Engineer: A phenylalanine in a helix near the N-terminus marks this site on a eukaryotic Trm112p-like protein. The binder is a nanobody, numbered sequentially along its chain.

The target sequence is: MRLMTHNFLLCNVAVRNRVDFSTVEMRLEEREDDFNREFILKLIKKIDWAAFRSGAADIGYTIPETLPSDLNDEVLKNIHHALLELEVMSGKLVCRHCGREYVIEQGIPNMLLREDEV

The starting nanobody is: QVQLVESGGGLVQAGGSLRLSCAASGSISSLGLMGWYRQAPGKERELVAAIIIGGGTDYADSVKGRFTISRDNAKNTVYLQMNSLKPEDTAVYYCNFMDIEGFSGSEGEFDYWGKGTPVTVSS

Predicted structure:
């Protein structure tokens, strides 16, 4: 699971609430992905920067408090690396409001609810 | 390939209502960002409302409480209900889909736009 995906995930029980990474038994992998300047420029206009910074901190990556005003290639490549090239392969997401846990296995968060939870 | 078709725009008097529709066709990822943007003459395109797969919504401050974004997954359609319309809401309204989960740097298109539907609010 990439931070790009995390930025748009919400709890399926406590609707509209963010989910956070648990650091317990989290497995993180890095992988290369081709840098696409236009994609990054468009993506950063749509993401919640505070949620991006919070998710990055949970996985041990430091993001500036605010989006830099100078969007040079060094800055954009750092954003690209954090959003697309860091993958949580196993671990948990935890809702800030209700505490519901969502398991991550093989890089895929299980957001499905049981019948008794719907 | 994703195609987006907007409808429901037109001329309305201030205080009136319109409902915009955006029908999506083609293969759509289960995780993506859909929304409405608008562009008034001589201005930058701005976010109006967005909705994500989990149902989370975001609104521009200028439309909060007046506009409501919703989605019908069975029809692959996103709606914008616009109430209490003001002359400053006059713009071309564009539907957008950004493919988040399916994107790789080597992939083709990821940012899809409709042709736009004009909205004119007369005083």
């Amino acid at each position: 699971m990439r931070l790009m995906t995390h930025n748009f995930l919400l709890c399926n029980v406590a609707v509209r609430n963010r989910v956070d990474f648990s650091t317990v038994e989290m497995r993180l992998e890095e992988r290369e992905d081709d840098f696409n300047r236009e994609f990054i420029l468009k993506l950063i206009k749509k993401i919640d920067w505070a949620a991006f910074r919070s998710g990055a901190a949970d996985i041990g990556y430091t993001i500036p408090e605010t989006l830099p005003s100078d969007l040079n290639d060094e800055v954009l490549k750092n954003i690209h690396h954090a959003l697309l090239e860091l993958e949580v392969m196993s671990g948990k997401l935890v809702c800030r409001h209700c505490g519901r846990e969502y398991v991550i296995e093989q890089g895929i968060p299980n957001m499905l609810l049981r019948e008794d939870e719907v | 390939q994703v195609q987006l078709v907007e409808s429901g725009g037109g001329l309305v008097q201030a205080g009136g209502s319109l409902r915009l529709s955006c029908a999506a066709s083609g293969s759509i990822s289960s995780l993506g960002l859909m929304g409405w943007y608008r562009q008034a003459p001589g201005k930058e395109r701005e976010l109006v409302a967005a909705i994500i797969i989990g149902g989370g919504t975001d609104y521009a401050d200028s439309v909060k409480g007046r506009f409501t974004i919703s989605r019908d997954n069975a029809k692959n359609t996103v709606y914008l209900q616009m109430n209490s319309l003001k002359p400053e809401d006059t713009a071309v309204y564009y539907c957008n889909f950004m493919d988040i989960e399916g994107f790789s740097g080597s992939e083709g298109e990821f940012d899809y736009w409709g042709k736009g539907t004009p909205v004119t609010v007369s005083s």

Analyst: That is target F8, which meets binder L33, I52 and I100, one from each CDR. CDR3 also covers target F39, K42 and K46. Plausible as they may be, these structures and binding effects are all computed rather than measured.

Engineer: The starting design is our reference. What does the mutation T57D do in CDR2?

Analyst: T57 only grazes target R16, and the swap is predicted to be neutral. Aspartate just brushes target L10, so both side chains seem peripheral.

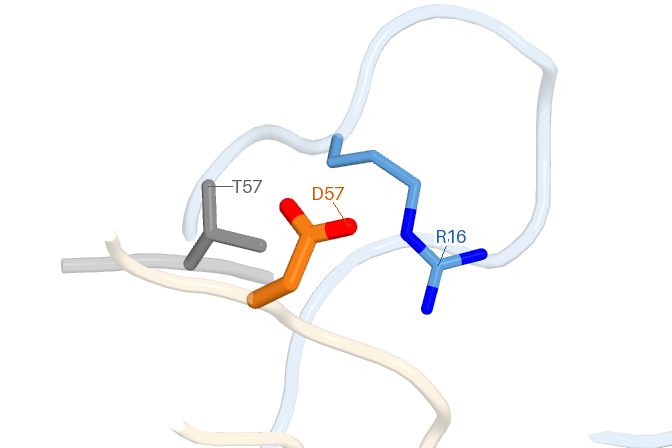
T57D is shown beside target R16, with the old side chain gray, the new one orange and the target blue. Only one of the repeated predictions is pictured each time, with dashes for its possible hydrogen bonds; the text follows the consensus of the predictions, so the two can differ.

Engineer: And S104D, in CDR3?

Analyst: S104 hydrogen-bonds to target D33. The candidate is expected to make no real difference. Aspartate loses that bond and only skims target R2, D33 and D34, suggesting that the bond is dispensable.

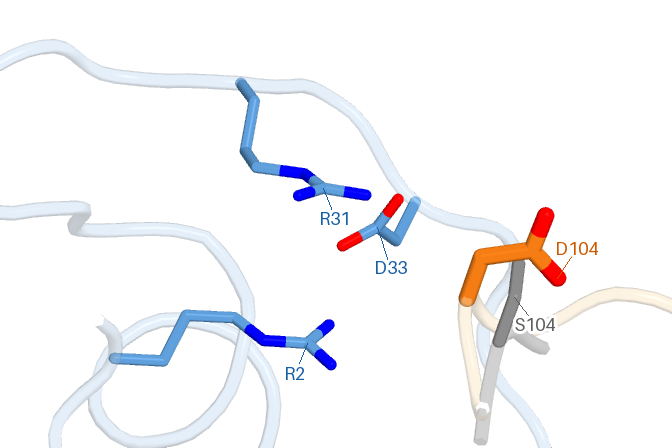
S104D is shown with target R2, R31 and D33.

Engineer: What about G54S+I100M?

Analyst: G54 has slight contact with target N12, while I100 rests against target M4 and F8. Together the mutations are predicted to be deleterious. No reliable binding geometry emerges, and neither can be blamed alone.

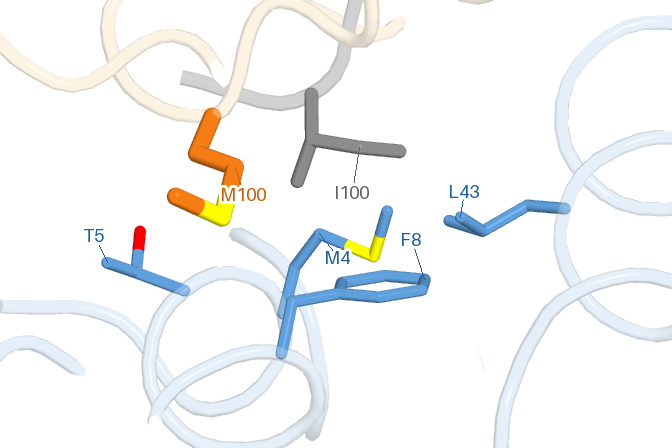
I100M is shown among target M4, T5, F8 and L43.

Engineer: How does G56T+S104V fare?

Analyst: G56 sits at the edge of target L10, and S104 has its bond to target D33. This pair is expected to hurt. Its placement on the target is too uncertain for contacts to explain why.

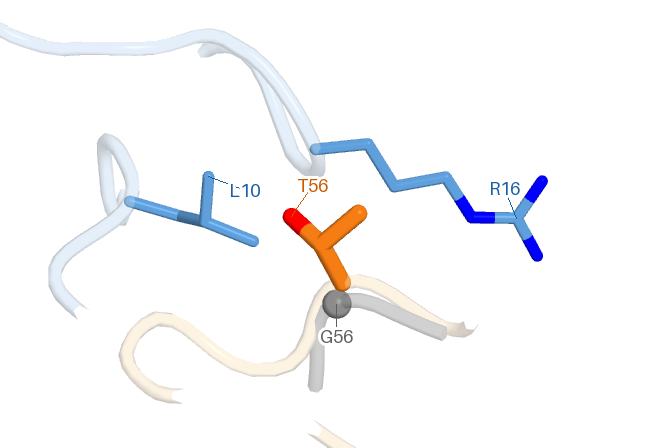
G56T is overlaid on the reference pose near target L10 and R16.

Engineer: What happens with T57S?

Analyst: Trimming the threonine that grazes target R16 is predicted to be neutral. Serine makes a backbone hydrogen bond to R16 without evident benefit, so the starting design remains the reference.

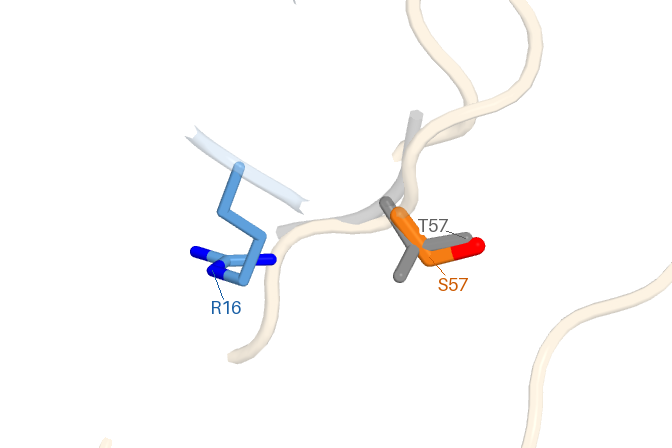
T57S is shown by target R16, with the old binder overlaid on the new pose.

Engineer: And I100Y+D111L?

Analyst: I100 contacts target M4 and F8, while D111 lies against target K42 and forms salt bridges with K42 and K46. The prediction is deleterious, with no dependable pose. Tyrosine may crowd its site and leucine cannot pair with lysines, but those effects cannot be separated.

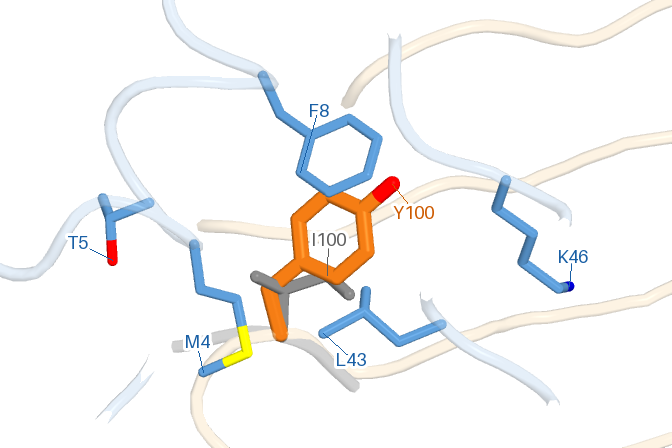
I100Y is overlaid on the reference pose among target M4, T5, F8, L43 and K46.

Engineer: What does G54Y do?

Analyst: This CDR2 glycine hardly reaches target N12. The mutation is predicted to be beneficial, and the candidate becomes the reference. Tyrosine lies against target L9, P109 and M111, probably covering a hydrophobic loop patch that glycine leaves bare. Elsewhere, binder Y37 gains a hydrogen bond to target K46 and binder E101 a salt bridge to target R2, while binder D111 loses its bridge to K46.

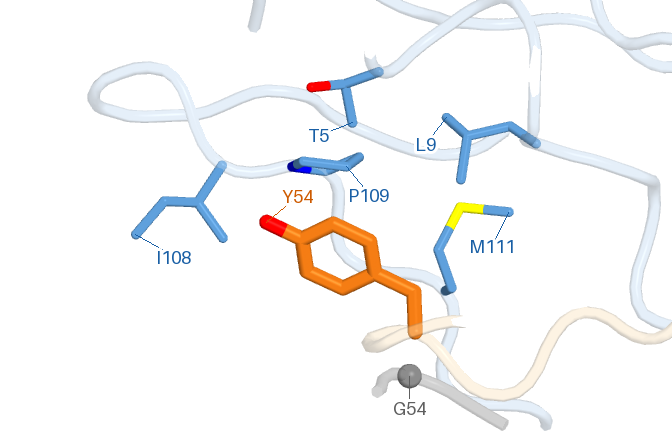
G54Y is shown near target L9, P109 and M111, with the old binder overlaid on the new pose.

Engineer: How about D99E, in CDR3?

Analyst: D99 makes only glancing contact with target F39. Lengthening it is expected to help, so E99 joins Y54 in the reference. Glutamate touches F39 just as lightly, and the contacts do not explain the gain.

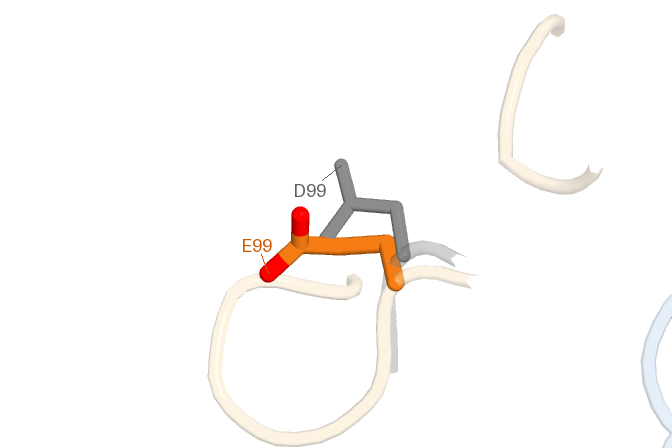
D99E is shown with no target residue close enough to draw.

Engineer: And I53L, in CDR2?

Analyst: I53 nestles against target T5 and F8. Leucine is predicted to be beneficial and is carried forward. It keeps both contacts and adds a backbone-to-backbone hydrogen bond with F8, although binder G105 loses a backbone bond to target N36. Moving the side-chain branch outward may let the two backbones align.

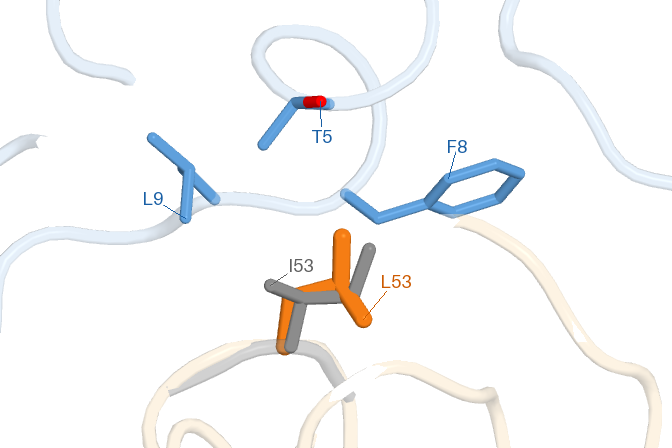
I53L is shown with target T5, F8 and L9.

Engineer: What comes of I52T+G105E?

Analyst: I52 sits against target F8, L9 and L10, and G105 skirts target D34 and N36. The combination is expected to hurt badly, and the binder cannot be placed with confidence. Threonine may weaken hydrophobic packing, or glutamate may be repelled by target D33 and D34, or both.

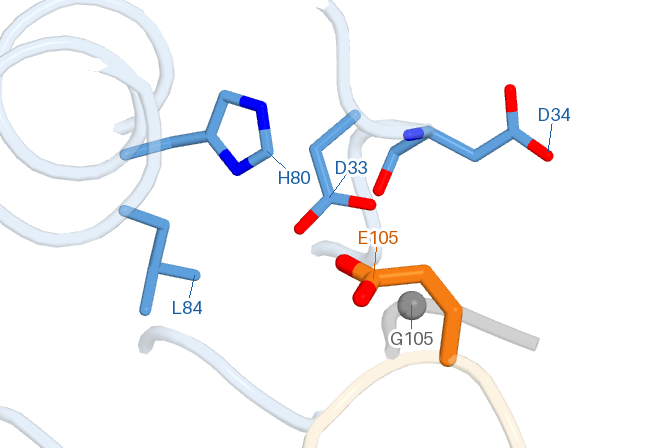
G105E is shown with target D33, D34, H80 and L84.

Engineer: What about I52L+N96E?

Analyst: I52 has those same contacts, and N96 in CDR3 hydrogen-bonds to target K46. This candidate is predicted to be beneficial, and both mutations enter the reference. Leucine stays against target F8 and L10, while glutamate forms a salt bridge with K46. Binder F103 also gains contact with target L84, and binder G105 a backbone bond to target D33. Charge pairing is a plausible contributor, but neither mutation appears alone.

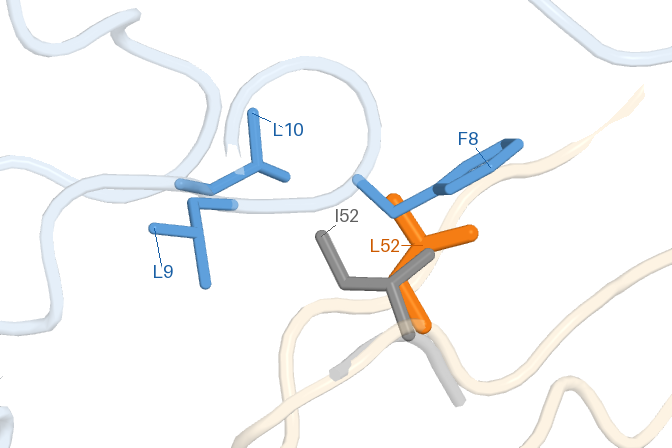
I52L is shown beside target F8, L9 and L10.

Engineer: How does G105T do?

Analyst: G105 now has that backbone bond to target D33. Threonine is expected to hurt. The bond disappears, leaving faint contact with target D34 and N36, and binder F103 loses its packing against target N36 and L84. The loop may need glycine's flexibility.

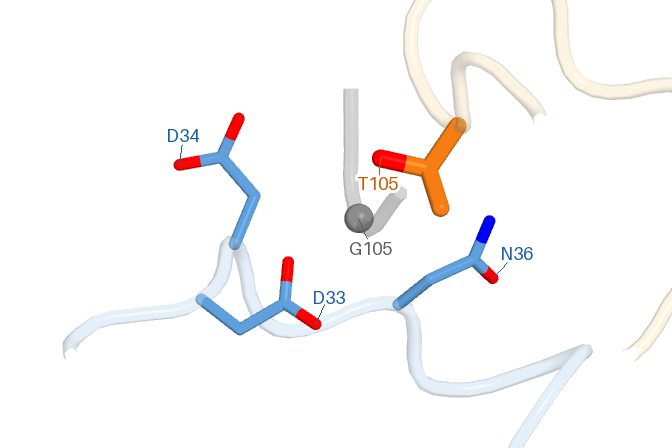
G105T is shown near target D33, D34 and N36.

Engineer: And Y54V?

Analyst: Y54 covers target L9, P109 and M111. The change is predicted to be strongly deleterious. Valine meets target L9, N12 and M111 but misses P109, probably because it is too short to span the patch.

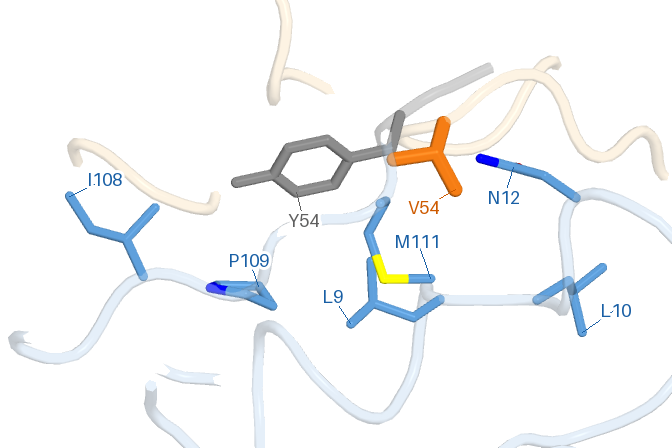
Y54V is shown with target L9, N12, P109 and M111.

Engineer: What does D111E change?

Analyst: D111 leans on target K42 and forms a salt bridge with it. A neutral effect is predicted, so aspartate stays. Glutamate preserves both interactions, suggesting that either length serves.

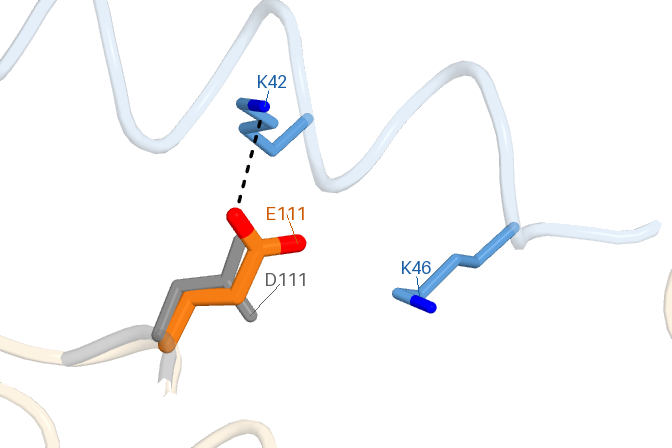
D111E is shown beside target K42 and K46.

Engineer: How about Y54L?

Analyst: Here leucine replaces the ring lying on target L9, P109 and M111, and it is expected to hurt greatly. Like valine, it keeps L9 and M111 but loses P109. Hydrophobicity alone seems insufficient without tyrosine's reach or flat face.

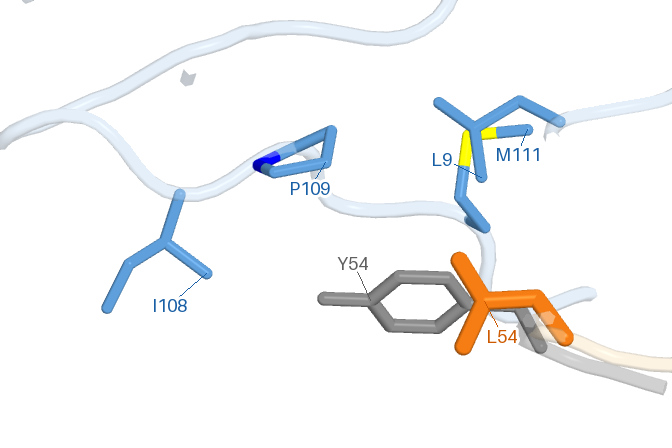
Y54L is shown with target L9, I108, P109 and M111.

Engineer: And F103P, in CDR3?

Analyst: F103 fits against target N36, F39 and L84. Proline is predicted to be highly deleterious. It contacts target M4 and F39 and makes a backbone bond to target R2, but gives up N36 and L84. Binder M98 also loses target L43, and binder F110 loses target E38, so removing the aromatic ring and constraining the backbone may unsettle the wider loop.

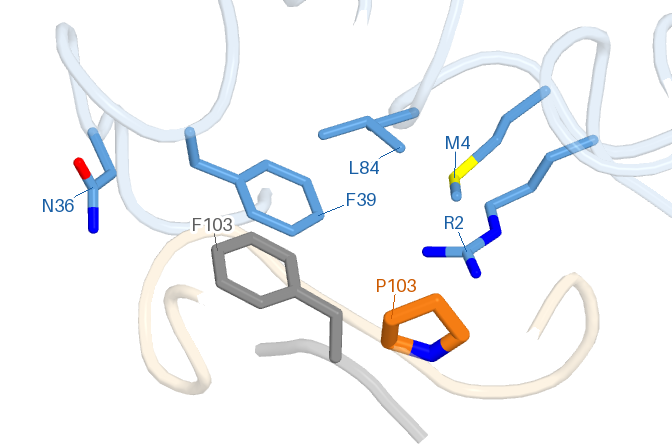
F103P is shown among target R2, M4, N36, F39 and L84.

Engineer: Which design comes out best overall?

Analyst: The one carrying I52L+I53L+G54Y+N96E+D99E. Together these are predicted to be strongly beneficial relative to the start, and the interface is modelled with confidence.

Its sequence is: QVQLVESGGGLVQAGGSLRLSCAASGSISSLGLMGWYRQAPGKERELVAAILLYGGTDYADSVKGRFTISRDNAKNTVYLQMNSLKPEDTAVYYCEFMEIEGFSGSEGEFDYWGKGTPVTVSS

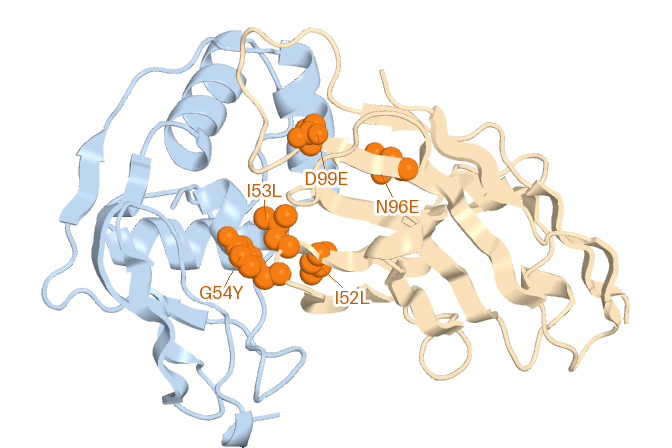
The final complex shows the target in pale blue and the binder in pale orange, with side chains that differ from the start as orange spheres.

Engineer: So what does this target want from a binder?

Analyst: The predictions favor hydrophobic cover around target F8, supplied by binder L33, L52, L53 and I100, and a tyrosine at binder position 54 spanning target L9, P109 and M111. Around target F39, they favor the ring of binder F103, alongside binder M98 and F110. Acidic side chains at binder positions 96 and 111 suit target K46 and K42 respectively, though E96 shares its evidence with L52. Glutamate is preferred at binder position 99 for unclear reasons, while 57 and 104 tolerate the small polar swaps tried.

On the binder, the predictions argue against valine or leucine at 54, proline at 103 and replacing the glycine at 105. Threonine at 52, methionine or tyrosine at 100, and leucine at 111 are also suspect, but only on the evidence of paired mutations.